Biochemist: What surface does this nanobody cover on its target, a Brochothrix transcriptional antiterminator?

Structural biologist: A mostly helical face, with hydrophobic side chains beside polar and charged ones. All the structures and outcomes here are computed, and none has been checked by experiment.

Biochemist: Numbering runs sequentially along each chain, with no antibody scheme.

The target is: MILPIDAQMIIDESEDRERTAEVVAHTLALMSVQAIVPTEIQVVVLTNHLNEMVKRARLSEKMMTIDPSMFSDVSSESLALATEVVQMIGNLPEDELYLLSIHFETAKYN

The starting binder is: EVQLVESGGGLVQPGGSLRLSCAASGFPIILLEMSWVRQAPGKGLEWIGRISGFGSITYNPSLKSLVTISRDNSKNTLYLQMNSLRAEDTATYYCATNYDDSPDFDDANYWGQGTTVTVSS

Predicted starting complex, target first:
Amino acid sequence: MILPIDAQMIIDESEDRERTAEVVAHTLALMSVQAIVPTEIQVVVLTNHLNEMVKRARLSEKMMTIDPSMFSDVSSESLALATEVVQMIGNLPEDELYLLSIHFETAKYN
Amino acid sequence: EVQLVESGGGLVQPGGSLRLSCAASGFPIILLEMSWVRQAPGKGLEWIGRISGFGSITYNPSLKSLVTISRDNSKNTLYLQMNSLRAEDTATYYCATNYDDSPDFDDANYWGQGTTVTVSS
């Protein structure tokens, strides 16, 4: 799959280039299996988010506290995709899945 | 496409308050870094502050006591509350966004058209 230029630039400039590339490719493949087709802008923003997650995992950094009730309207499919990606990256709190799931939920309605 | 439309500008007396709005469409702002920037007549761009996708807010230290940034994710709208306005706060105010956490404000991917605030007695 050919990435938008800005998404490829994020990967190329990443401190975690190889890992971010792997996570992005896997995430896009998961979306494709679910017939979720993101726009170019959606791919770029997702790529940046995934790169930051990979970095947090490497540095063992925590993101800010998330209120799960704010995400009660997100579909089970989007939450499941996000959970799988969080687990693939590893060394992240499960709370990372909530904000990530918005990327998938938004793209479902394209 | 991401579109940003500022509103709420106008004429206000010194010492007054004003709340600016930036209505976003085409993308959920919870996923974006959003900034407020202003440009006084004949001057360069001045950063006011930003809010990250995680909700962290950073202000220009020289303006911190005068402004408050907030957002309403259900309305996809960013706000700038300004208080104790002075003539030097006369400017066009823009909201802007980029898809990364760049500290450089002239790297924003999308800009609104701006809303003009005039502080005059």

What happens with the binder edits L31W, G53I and F54Q?

Structural biologist: L31 in CDR1 rests against target I102 and H103. In CDR2, G53 grazes target L99, and F54 contacts target R56, M63 and L99. The variant ranks far worse, with no reliable pose. Crowding or the missing ring at 54 could be responsible.

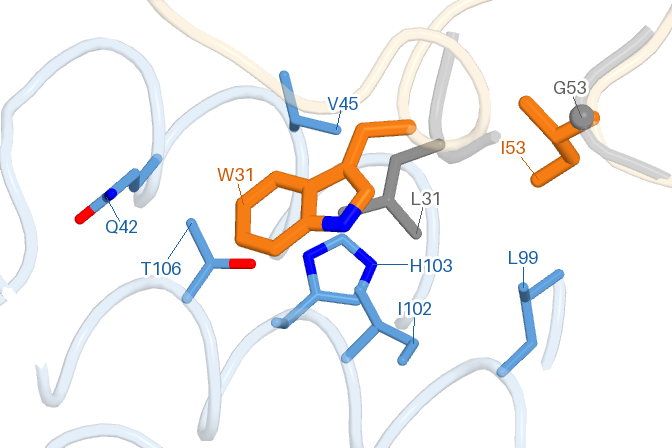
L31W and G53I overlaid on the earlier pose near target I102 and H103, with old side chains gray, new ones orange and target residues blue. Here and below, any dashes link polar atoms that lie close in one sampled model; the text counts only contacts that most of the models share.

Biochemist: What about P28L?

Structural biologist: This CDR1 proline lies against target T106. Leucine brings a large predicted loss, and the binder cannot be placed with confidence. Proline's ring may help shape the loop.

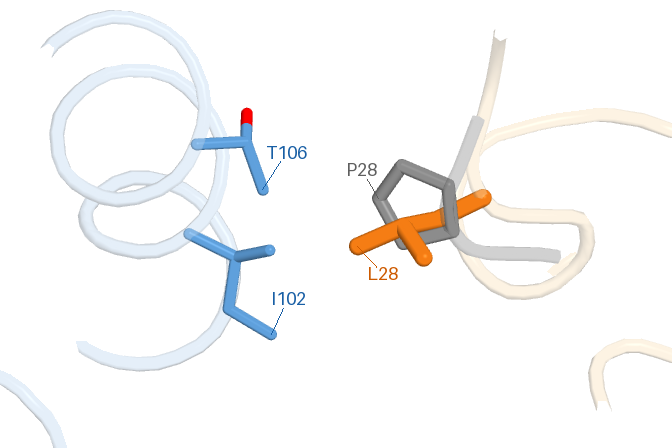
P28L beside target I102 and T106.

Biochemist: And a smaller residue there, P28S?

Structural biologist: Replacing the same proline at target T106 ranks worse, though less severely. The pose is again uncertain, so bulk alone seems not to explain the leucine result.

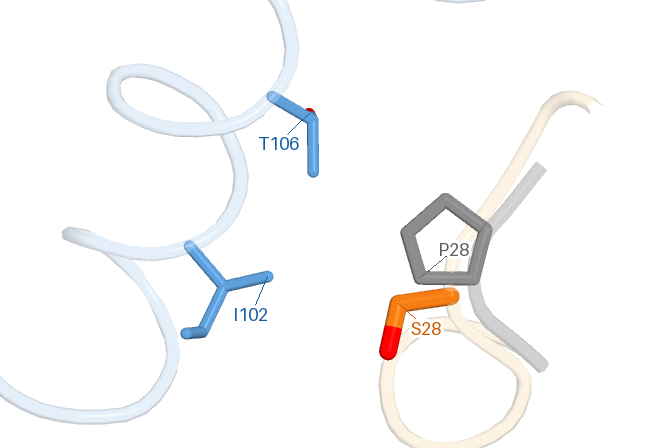
P28S beside target I102 and T106.

Biochemist: How does L32I fare?

Structural biologist: L32 in CDR1 touches target V45. The edit is predicted to be very harmful, leaving no dependable pose. Branching nearer the backbone may fit poorly here.

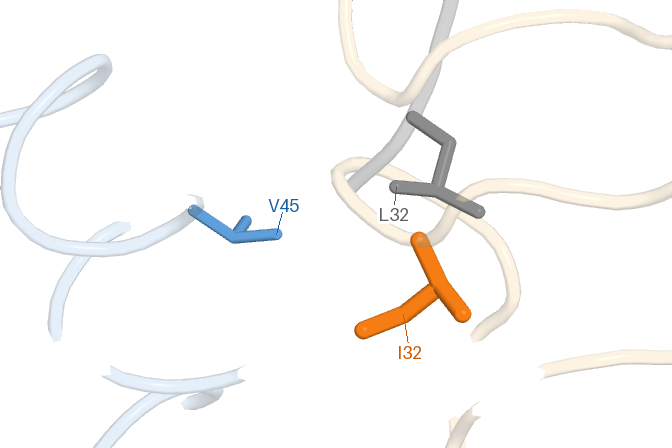
L32I next to target V45.

Biochemist: And I30E, Y99K and Y110L together?

Structural biologist: I30 in CDR1 meets target L99. In CDR3, Y99 contacts target D6, V44 and V45, with a backbone hydrogen bond to N48, while Y110 covers target I41. The predicted loss is large and the placement unresolved. Putting charges against hydrophobic surface is a plausible cause.

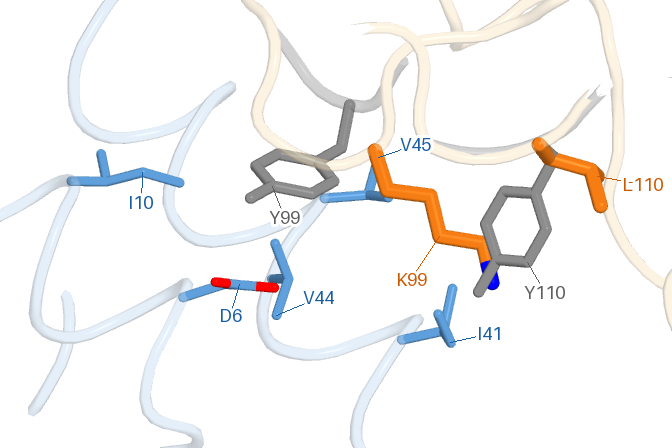
Y99K and Y110L overlaid on the earlier pose near target I41, V44 and V45.

Biochemist: What of F27S, L31T and L32W, all in CDR1?

Structural biologist: F27 spans target I41, Q42 and V45, and the leucines cover target I102, H103 and V45. This ranks far worse, without a trustworthy pose. Two hydrophobic side chains become small and polar while a third grows, and any of these could spoil the fit.

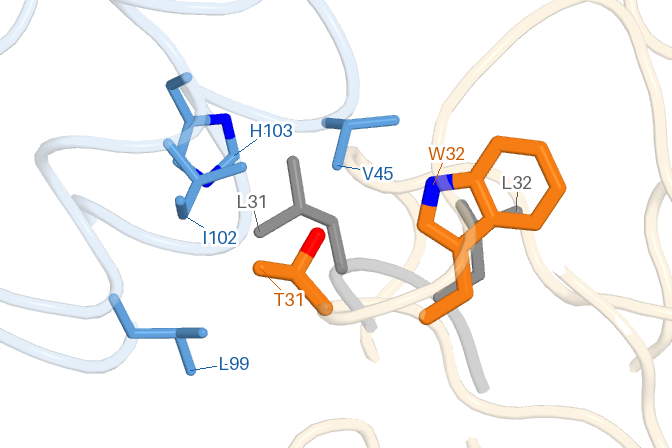
L31T and L32W overlaid on the earlier pose near target V45, I102 and H103.

Biochemist: What about G53R, F54Y and D100N?

Structural biologist: G53 grazes target L99, F54 lies on target R56, M63 and L99, and D100 in CDR3 brushes target N48. The variant ranks better, so all three edits enter the best design so far. R53 leans on target H49 and forms a salt bridge with E52. Y54 keeps the ring's contacts and adds hydrogen bonds to target H49 and R56, while N100 reaches target I10. Better polar pairing probably helps, though no single edit can take the credit.

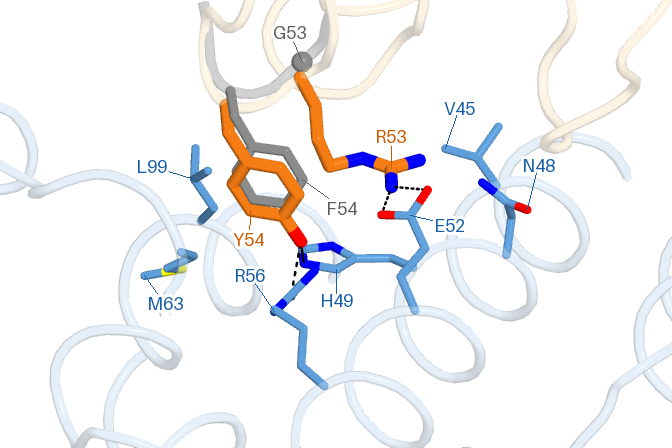
F54Y and G53R among target H49, E52, R56, M63 and L99.

Biochemist: From there, what do P28A, R53N and Y54W do?

Structural biologist: They replace the proline at target T106 and the partners of target E52 and R56, for a predicted loss. A28 and N53 hardly reach the target, the salt bridge disappears, and binder F27 loses its contacts. W54 spreads onto target M64 and I66 but lacks tyrosine's hydrogen bonds. Its extra surface apparently cannot offset all this.

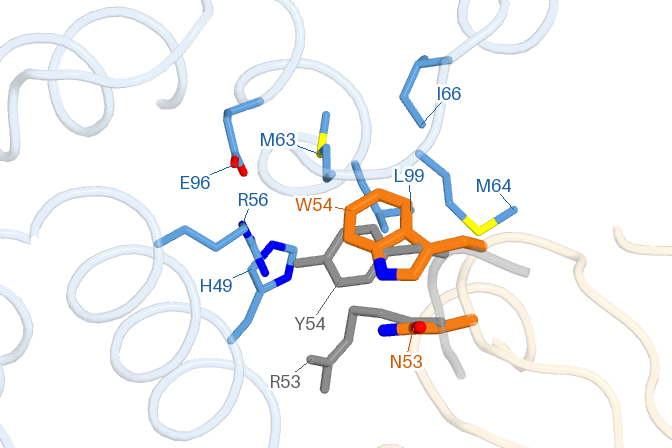
Y54W and R53N near target R56, M63, M64, I66 and L99.

Biochemist: And D101S?

Structural biologist: D101 in CDR3 sits at the edge of target N48 and E52. Serine is predicted to be helpful and is carried forward. It hydrogen bonds to E52, probably replacing repulsion between two acids with an attraction.

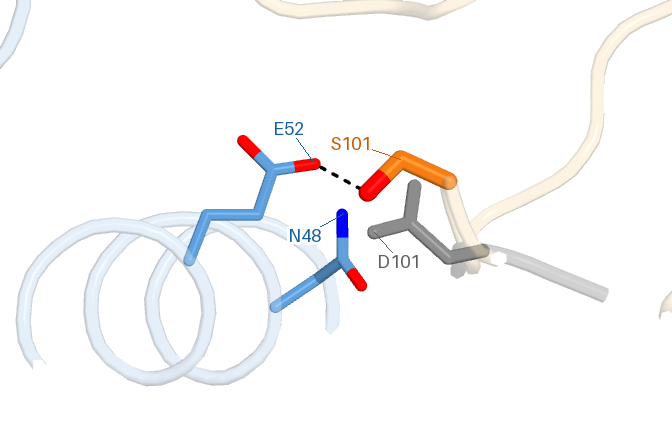
D101S beside target N48 and E52.

Biochemist: How about Y54F, S56T and N100D?

Structural biologist: Y54 now hydrogen bonds to target E52 and R56, S56 in CDR2 skims target M64, and N100 lightly touches target I10 and N48. The result is a large predicted loss. F54 retains only target L99, T56 has no stable partner, and D100 just brushes target N48. The missing hydroxyl and the restored negative charge are both suspects.

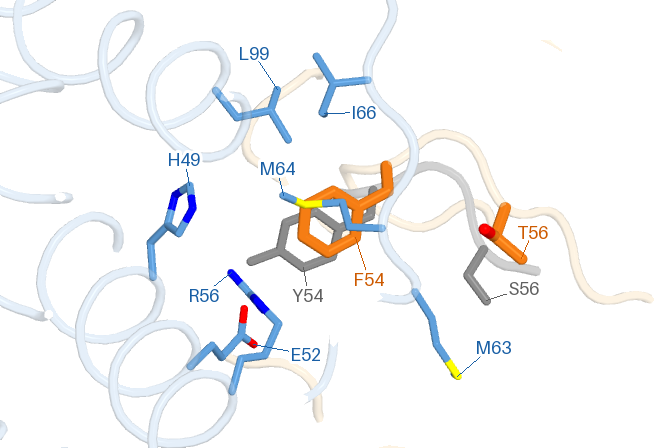
Y54F and S56T near target E52, R56, M64 and L99.

Biochemist: What does L31F do?

Structural biologist: L31 nestles among target L99, I102 and H103. Phenylalanine ranks far worse and gives no reliable pose. Since it is also hydrophobic, size or shape is the likely problem.

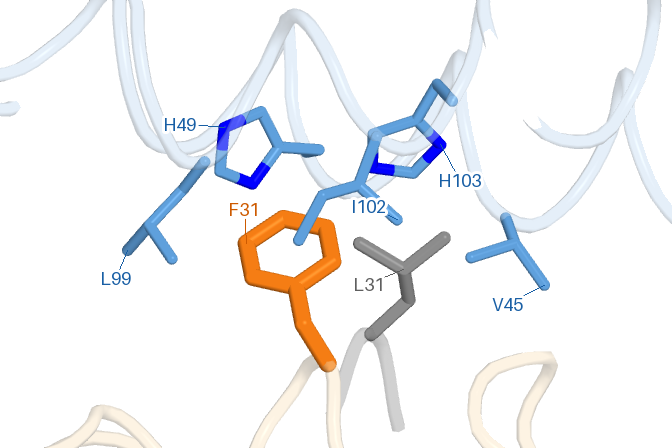
L31F among target L99, I102 and H103.

Biochemist: And E33Y?

Structural biologist: E33 in CDR1 has no consistent contact with the target. Tyrosine gives a large predicted gain and joins the best design so far. It lies against target E52 and hydrogen bonds to it, although binder Y110 leaves target I41. As at binder position 101, trading an acid for a hydroxyl seems to suit E52's negative charge.

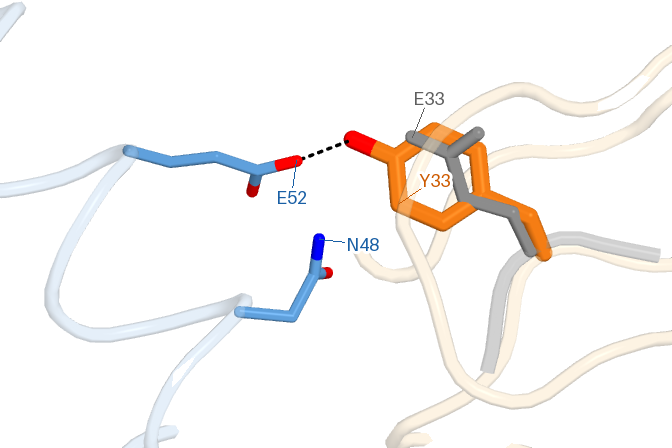
E33Y beside target N48 and E52.

Biochemist: What happens with F27L, L31I and S101D?

Structural biologist: F27 covers target I41, Q42 and V45, L31 meets target L99, I102 and H103, and S101 hydrogen bonds to target N48 and E52. The combination is predicted to be harmful. L27 keeps only I41, and D101 loses both bonds. I31 keeps leucine's partners and adds target V45, and other binder residues gain contacts too, so the cost may lie at 27 or 101.

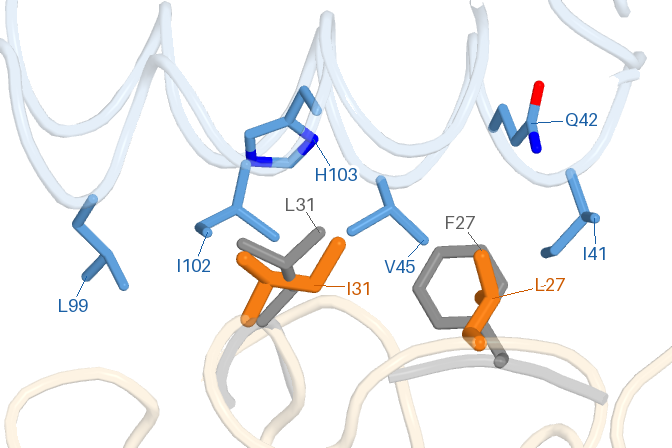
L31I and F27L near target I41, V45, L99 and I102.

Biochemist: How does Y54V compare?

Structural biologist: Y54 bonds to target E52 and R56 while resting on R56, M63 and L99. Valine ranks far worse. It touches target M63, M64 and L99 but makes neither hydrogen bond, and binder R53 loses hold of target N48 and L99. Contacts regained by binder Y99 and Y110 apparently cannot replace the ring and its hydroxyl.

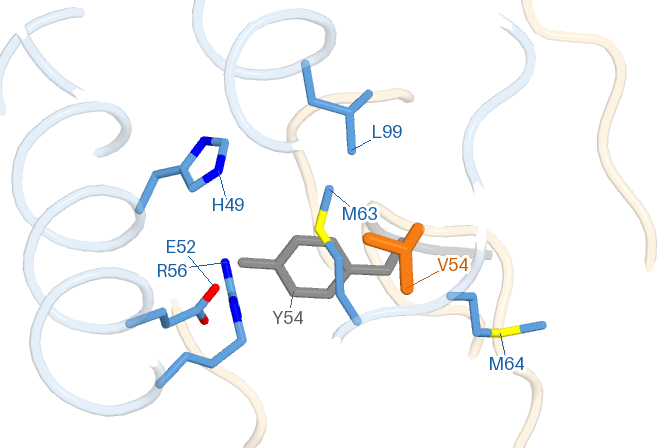
Y54V among target E52, R56, M63, M64 and L99.

Biochemist: And I30V, Y54H and S101T?

Structural biologist: I30 sits against target F71 and L99, Y54 bonds to target E52 and R56, and S101 to target N48 and E52. Together the edits bring a large predicted loss. With no dependable pose, contacts cannot tell us why.

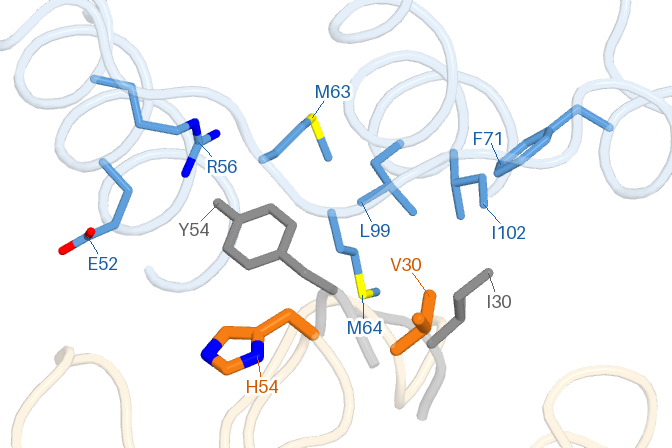
Y54H and I30V near target E52, R56, F71 and L99.

Biochemist: What about S56F?

Structural biologist: Binder S56 rests on target M64. The edit is predicted to be harmless, ranking about the same, and is not kept. F56 finds no steady partner, which suggests the M64 contact matters little.

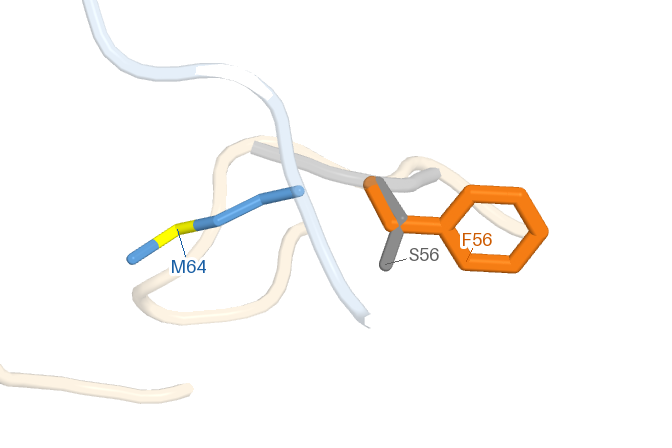
S56F near target M64.

Biochemist: Which design ranks best overall?

Structural biologist: The one carrying E33Y, G53R, F54Y, D100N and D101S. It ranks far better than the start, with a confidently predicted interface.

Its sequence is: EVQLVESGGGLVQPGGSLRLSCAASGFPIILLYMSWVRQAPGKGLEWIGRISRYGSITYNPSLKSLVTISRDNSKNTLYLQMNSLRAEDTATYYCATNYNSSPDFDDANYWGQGTTVTVSS

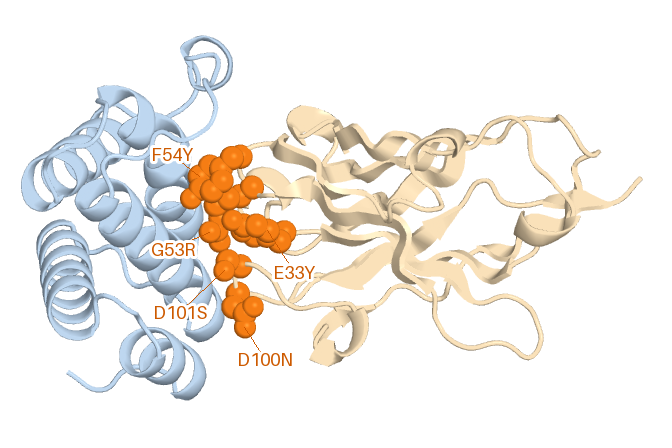
The final complex, with the target pale blue, the binder pale orange and side chains that differ from the start as orange spheres.

Biochemist: So what does this target want from a binder?

Structural biologist: The predictions favor a closely fitted hydrophobic CDR1: F27 and L32 at target V45, P28 at target T106, and I30 and L31 around target L99. Single edits at 28, 31 and 32 all rank worse, even hydrophobic ones, so shape appears to matter. Binder Y99 also covers target I41 and V45, though the evidence for it, F27 and I30 comes from combined edits.

Beside that patch, the predictions favor surrounding target E52 with hydrogen bond donors: tyrosines at binder positions 33 and 54, a positive arginine at 53 and a small serine at 101. Binder position 56 looks more tolerant. Avoid acids at 33 and 101, aromatic bulk at 31, and giving up the proline at 28 or the tyrosine at 54.